Engineer: The target is a PadR N-terminal domain-containing transcription regulator from Bacillales: MKEKVIPINPLSESTYLILLALYQGPLHGYGIIKEIENTSEGKYIIAPGTLYGVLKNLEKQNLIETIAVEREKRKKKTYCITDQGKKVLHSEYERYIRMINYSKTIIQGEMDKGEK

The starting binder is a nanobody: QVQLQESGGGLVQAGGSLRLSCTTSGFDPDIRNSSWFRQAPGEEREFVGAIKKREDVTDYADSVEGRFTISRDNAKNTFYLQMNSLKTEDTAVYYCARWLNHRGGIRSASSGFVWGQGTQVTVSS

Modelled complex:
Amino acid sequence: MKEKVIPINPLSESTYLILLALYQGPLHGYGIIKEIENTSEGKYIIAPGTLYGVLKNLEKQNLIETIAVEREKRKKKTYCITDQGKKVLHSEYERYIRMINYSKTIIQGEMDKGEK
Amino acid sequence: QVQLQESGGGLVQAGGSLRLSCTTSGFDPDIRNSSWFRQAPGEEREFVGAIKKREDVTDYADSVEGRFTISRDNAKNTFYLQMNSLKTEDTAVYYCARWLNHRGGIRSASSGFVWGQGTQVTVSS
Repeated sequence: MKEKVIPINPLSESTYLILLALYQGPLHGYGIIKEIENTSEGKYIIAPGTLYGVLKNLEKQNLIETIAVEREKRKKKTYCITDQGKKVLHSEYERYIRMINYSKTIIQGEMDKGEK
Repeated sequence: QVQLQESGGGLVQAGGSLRLSCTTSGFDPDIRNSSWFRQAPGEEREFVGAIKKREDVTDYADSVEGRFTISRDNAKNTFYLQMNSLKTEDTAVYYCARWLNHRGGIRSASSGFVWGQGTQVTVSS
């Protein structure tokens, strides 16, 4: 089976953070917001409207899926990252690594070699 | 191969209690999330609760909050669902599931959910 082609378009910050939260296991919607806030020690905060817009788009692209729905009146969905979602997350993580390594040659290392 | 096995299901009267166990066997991977789900005939699968690896953070469905408790014993590679104040609407097949990070991490893309086979819980009035 061929691996799916990974899109070259960058993910938005919110999309990356939501996939990263789900990489650690399934969550329901509000649980994703709490996970991001807690693990980032408050540095990243996602508004609910942004969250649900991103979730809808991710599900449309088959990067996440709904694996359970609660019977109560709120009908909370449990979301799980798919194999394609994990590959997209990995590709974006590697893109950030390349950007950091490139940046170091200019901002930190190559311009500052004389100081040491 | 990683496998999950539920145990402890059975018949119990309404108002009673039951404890389910989920034991993991096979390779010893990094387990991030341990969860319980349930499914009654003709219904969609429903989230019951989960416990995360770090800090033992728990989350429960509204329908079971205050009645059900998840715990784990990492030495036995086992986690539990304590069900108190059982109601007839709790009747379902209960599945355990665990989110495993394989040692390869994100590079391997091997992390994922592994499911048990299910155990029947029947609550009689």

Where does it sit?

Analyst: Numbering each chain sequentially, without an antibody scheme, its CDR3 loop covers a patch around target Tyr23, Pro26 and Ile67. CDR2 meets target His28 and Glu35, and the framework follows target Ile67 through Glu72. All structures and effects here come from computation, not experiment.

Engineer: Would a variant with Gly105 to Ser and Phe113 to Leu bind less well than the start?

Analyst: Yes, far less well, by prediction. Phe113 rests against target Pro26 and Ile67, while Gly105 grazes target Tyr23. The variant cannot be placed reliably. Losing the ring may matter, but the replacements are not separated.

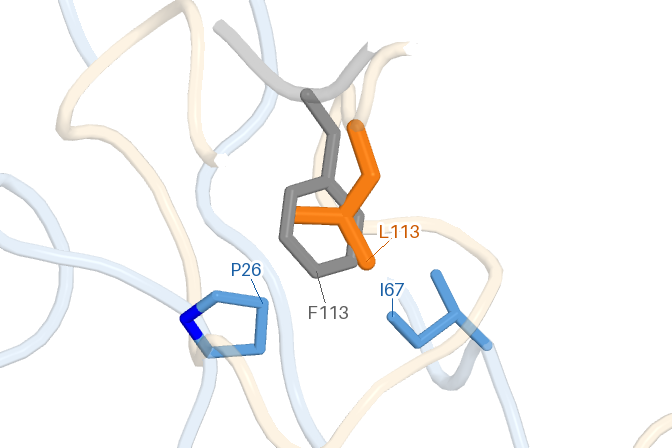
Phe113 to Leu, overlaid on the earlier pose by target Pro26 and Ile67, with the old side chain gray, the new orange and target residues blue. Dashes in these pictures mark polar contacts in a single prediction; the description keeps to bonds found in a majority of the models.

Engineer: Weaker or stronger with Ile106 to Thr and Ser111 to Glu?

Analyst: Predicted weaker. Ile106 lies against target Tyr23, Leu89 and His90, and Ser111 hydrogen-bonds to target Tyr23 and Lys86. Neither new residue holds a contact, and binder Arg107 leaves target His90. Added polarity may suit this patch poorly.

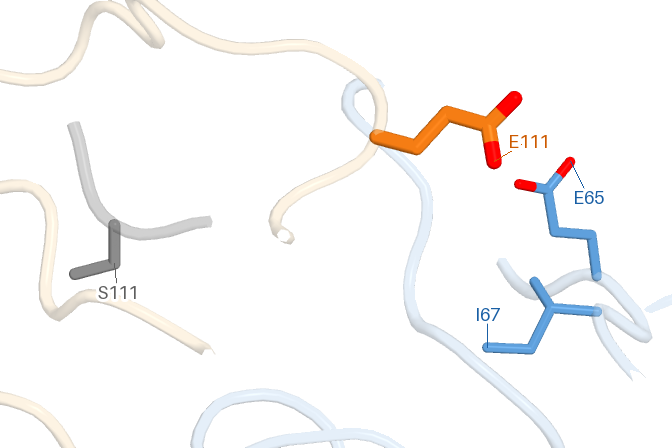
Ser111 to Glu in the new pose, near target Glu65 and Ile67.

Engineer: Does Gly112 to His gain affinity?

Analyst: No, predicted affinity falls sharply. Gly112 just brushes target Lys86, and histidine leaves no dependable pose. There may be no room for a side chain.

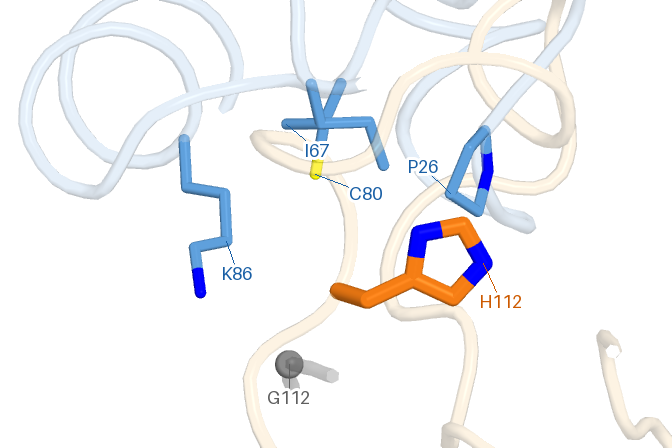
Gly112 to His, overlaid on the earlier pose among target Pro26, Ile67, Cys80 and Lys86.

Engineer: Briefly, what is the effect of Lys52 to Glu?

Analyst: Strongly negative in the model. Lys52 in CDR2 forms a salt bridge with target Glu35. The variant finds no convincing placement, plausibly because two negative charges would meet.

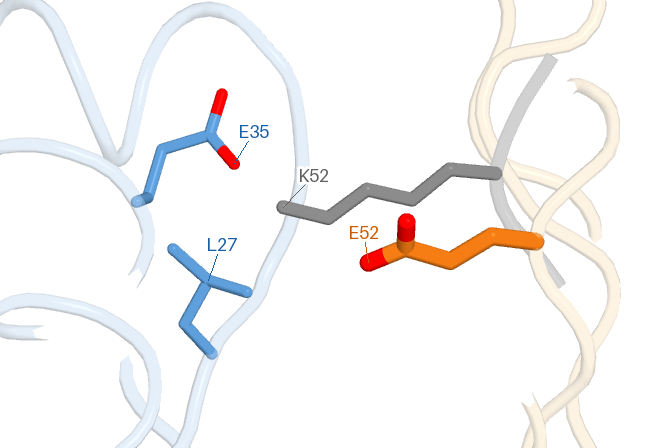
Lys52 to Glu beside target Leu27 and Glu35.

Engineer: What is the expected effect of Asn101 to Val?

Analyst: It is expected to enhance binding. Asparagine at this CDR3 position hardly reaches target Tyr23, whereas valine settles against it, probably offering the ring a better nonpolar partner. This becomes the working design.

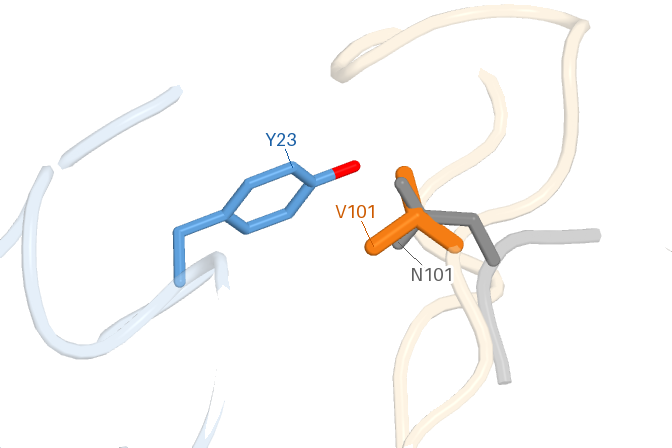
Asn101 to Val beside target Tyr23.

Engineer: Is the binder worse than that working design after Arg32 to Tyr and Gly112 to Asp?

Analyst: Yes, it is predicted to bind worse. Before and after, position 32 in CDR1 only skims target Gln24, as position 112 does target Lys86. The contacts don't explain the loss.

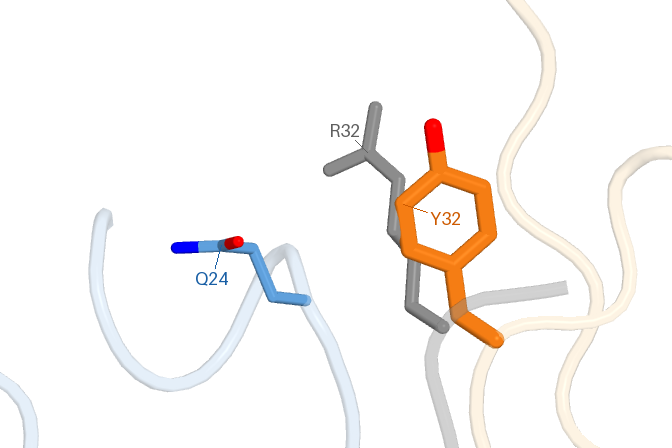
Arg32 to Tyr near target Gln24.

Engineer: Would the Gly105 to Leu variant bind less well?

Analyst: No, about as well, by prediction. Gly105 has no stable contact in the working design, and leucine merely grazes target Tyr23, apparently burying little surface. It is not kept.

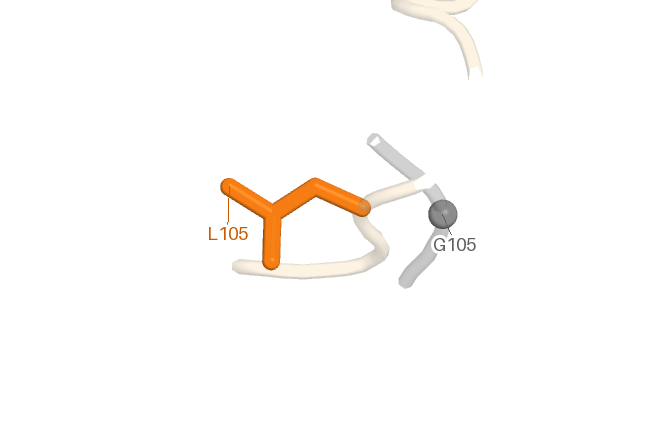
Gly105 to Leu, with no target residue close enough to draw.

Engineer: Weaker or stronger with Arg32 to Lys and Lys52 to Ser?

Analyst: Much weaker, as modelled. Lys32 makes closer contact with target Gln24, but Ser52 cannot supply the salt bridge to target Glu35. That loss probably dominates.

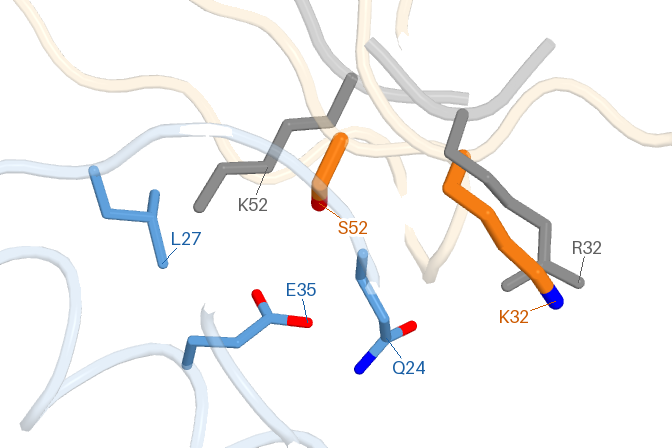
Arg32 to Lys and Lys52 to Ser, with target Gln24, Leu27 and Glu35.

Engineer: Do Asn33 to Leu and Gly105 to Ala gain affinity?

Analyst: Yes, predicted affinity improves. Asn33 in CDR1 only brushes target Gln24 and Pro26, while leucine fits against target Gly25. Position 105 stays without a lasting contact. Leucine covering exposed backbone is a plausible reason, though neither replacement is isolated. Both join Val101 in the working design.

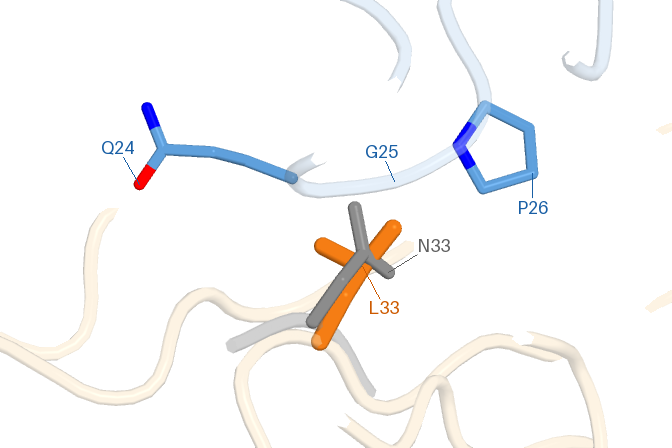
Asn33 to Leu beside target Gln24, Gly25 and Pro26.

Engineer: In short, what does Phe113 to Trp do to binding?

Analyst: The computed effect is strongly negative. Tryptophan still meets target Pro26 and Ile67, but binder Arg32 loses the working design's hydrogen bond to target Gln24, and binder Phe47 leaves target Glu70. The larger ring may shift the whole nanobody.

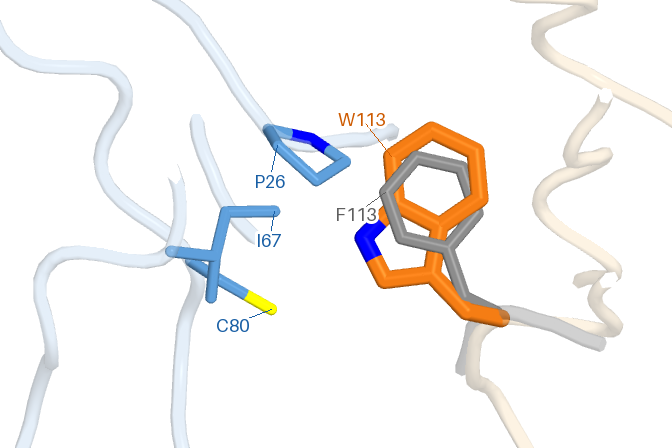
Phe113 to Trp among target Pro26, Ile67 and Cys80.

Engineer: What should I expect from Trp99 to Tyr with Ser111 to Lys?

Analyst: Expect greatly diminished binding. Tyr99 in CDR3 preserves the hydrogen bond to target Tyr23's backbone but gives up packing against target Tyr23, Cys80 and Ile81. Lys111 keeps its backbone bond to target Lys86, yet it and binder Val101 both lose target Tyr23. Either replacement could loosen this cluster.

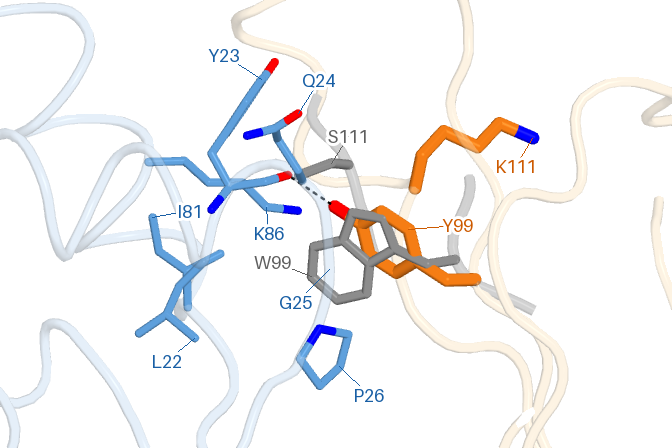
Trp99 to Tyr and Ser111 to Lys, with target Leu22 through Pro26, Ile81 and Lys86.

Engineer: Is the binder worse after Ala109 to Tyr?

Analyst: No, predicted binding is about the same. Ala109 in CDR3 skims target Tyr23. Tyrosine instead lies against target Lys87 and His90, and binder Arg54 gains a salt bridge to target Glu35. The extra contacts bring no evident benefit, and alanine stays.

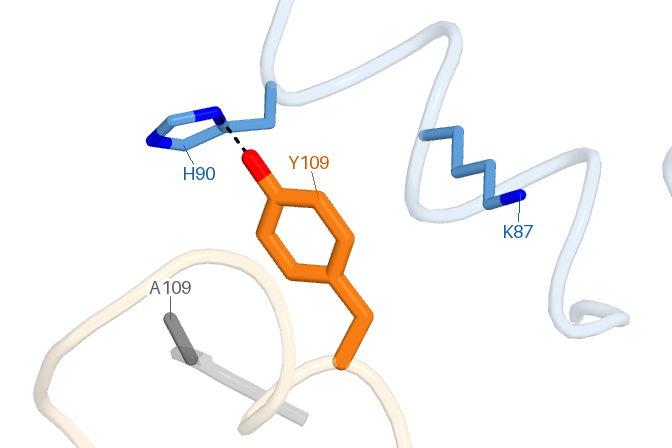
Ala109 to Tyr in the new pose, beside target Lys87 and His90.

Engineer: Would a variant with Val101 to Gly and Gly112 to Glu bind less well?

Analyst: Yes, far less well in the model. Binder positions 101 and 111 lose target Tyr23, and Glu112 holds no contact, although binder Trp99 gains a bond to target Gln24's backbone. Removing valine and replacing glycine may both cost something.

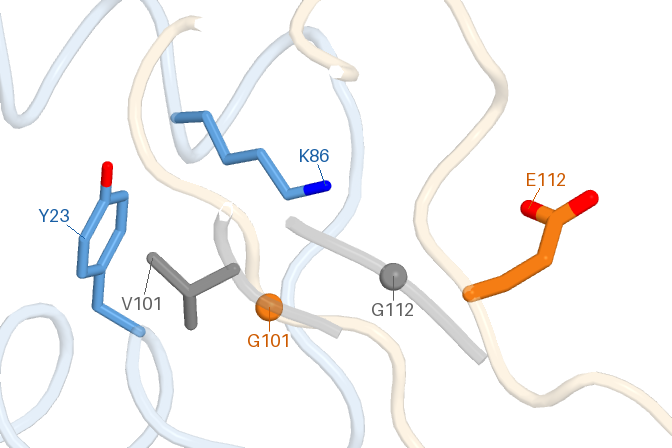
Val101 to Gly and Gly112 to Glu, with target Tyr23 and Lys86.

Engineer: Weaker or stronger with Gly112 to Tyr?

Analyst: Predicted much weaker. Glycine's light touch on target Lys86 gives way to an uncertain pose, as with histidine. The loop may need glycine's small size or its unusual backbone angles.

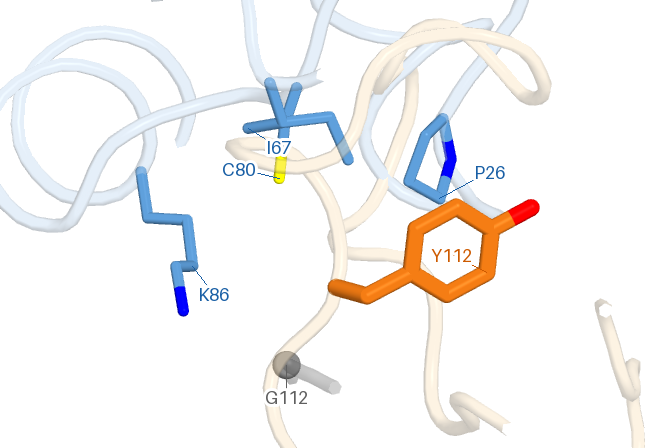
Gly112 to Tyr, overlaid on the earlier pose among target Pro26, Ile67, Cys80 and Lys86.

Engineer: Do Val101 to Trp and Arg107 to Asp raise affinity?

Analyst: No, they reduce predicted affinity. Trp101 keeps contact with target Tyr23. Asp107 removes a positive charge near target Lys4 but forms no salt bridge. Binder Arg32 loses its bond to target Gln24 and binder Ser111 leaves target Tyr23, so either replacement may disturb its neighbours.

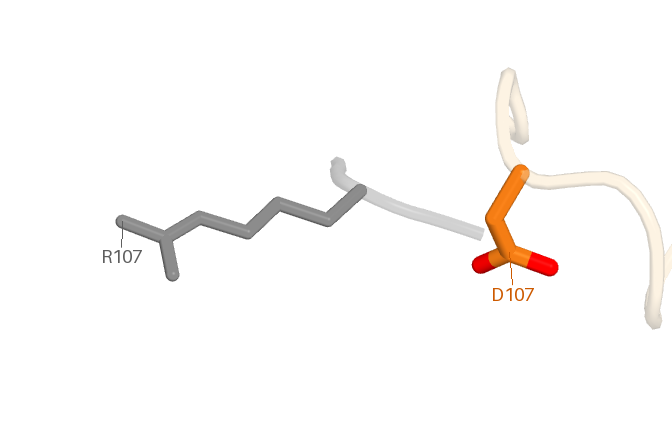
Arg107 to Asp in the new pose, with no target residue close enough to draw.

Engineer: Briefly, what is the effect of Trp99 to Phe with Ser108 to Arg?

Analyst: Strongly negative, as computed. Phenylalanine lacks tryptophan's ring NH and loses the bond to target Tyr23's backbone, along with target Cys80 and Ile81. Position 108, previously out of contact, brings positive charge near target Lys87. Both could hurt, and some framework contacts also disappear.

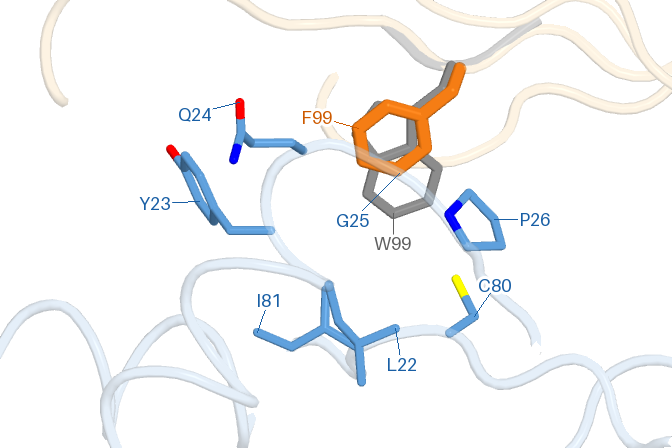
Trp99 to Phe among target Leu22 through Pro26, Cys80 and Ile81.

Engineer: What is expected of Lys52 to Tyr?

Analyst: It is expected to diminish binding greatly. The salt bridge to target Glu35 is traded for a glancing contact with target Leu27, and the framework loses some packing at target Glu70 and Glu72. Bulk apparently cannot replace the charge.

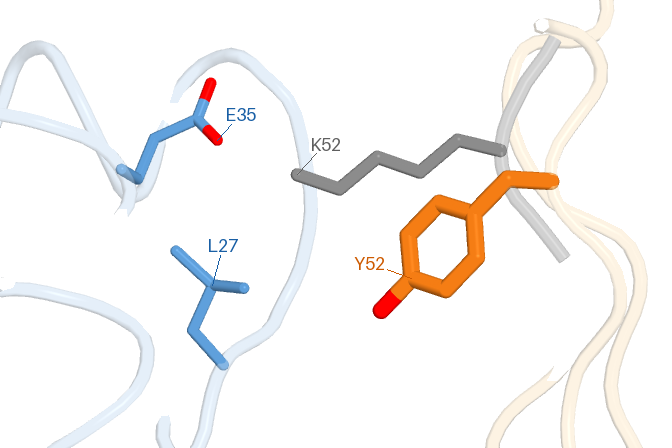
Lys52 to Tyr beside target Leu27 and Glu35.

Engineer: Which design is best overall?

Analyst: The one carrying Asn33 to Leu, Asn101 to Val and Gly105 to Ala, predicted to bind far better than the start: QVQLQESGGGLVQAGGSLRLSCTTSGFDPDIRLSSWFRQAPGEEREFVGAIKKREDVTDYADSVEGRFTISRDNAKNTFYLQMNSLKTEDTAVYYCARWLVHRGAIRSASSGFVWGQGTQVTVSS

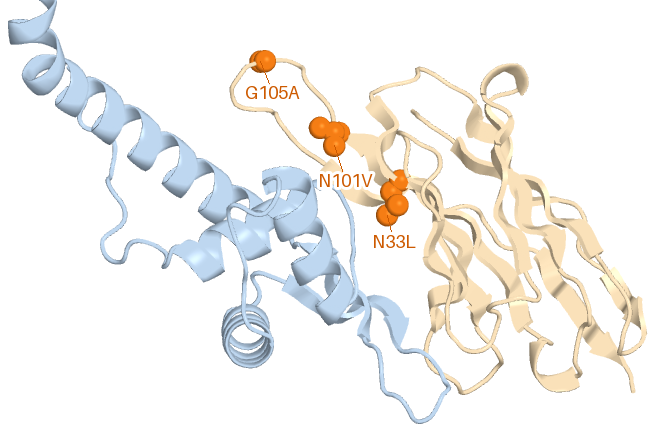
The final complex, with the target pale blue, the binder pale orange and the changed side chains as orange spheres.

Engineer: What does this target want from a binder?

Analyst: The predictions favor a closely fitted nonpolar cover over target Tyr23 through Pro26. That means binder Trp99 reaching target Cys80 and Ile81, Phe113 against target Pro26 and Ile67, Val101 on target Tyr23, and probably Leu33 on target Gly25. They also favor positive Lys52 opposite target Glu35, and glycine at binder position 112. Framework Arg45 and Glu46 hold the target's Ile67 to Arg71 stretch, though no variant replaces them.

Avoid removing the binder's charge at 52, enlarging 112 or resizing the ring at 113. Shrinking Trp99 also looks costly, though that evidence comes only from paired replacements. Extra bulk at binder 105 or 109 brings no predicted gain.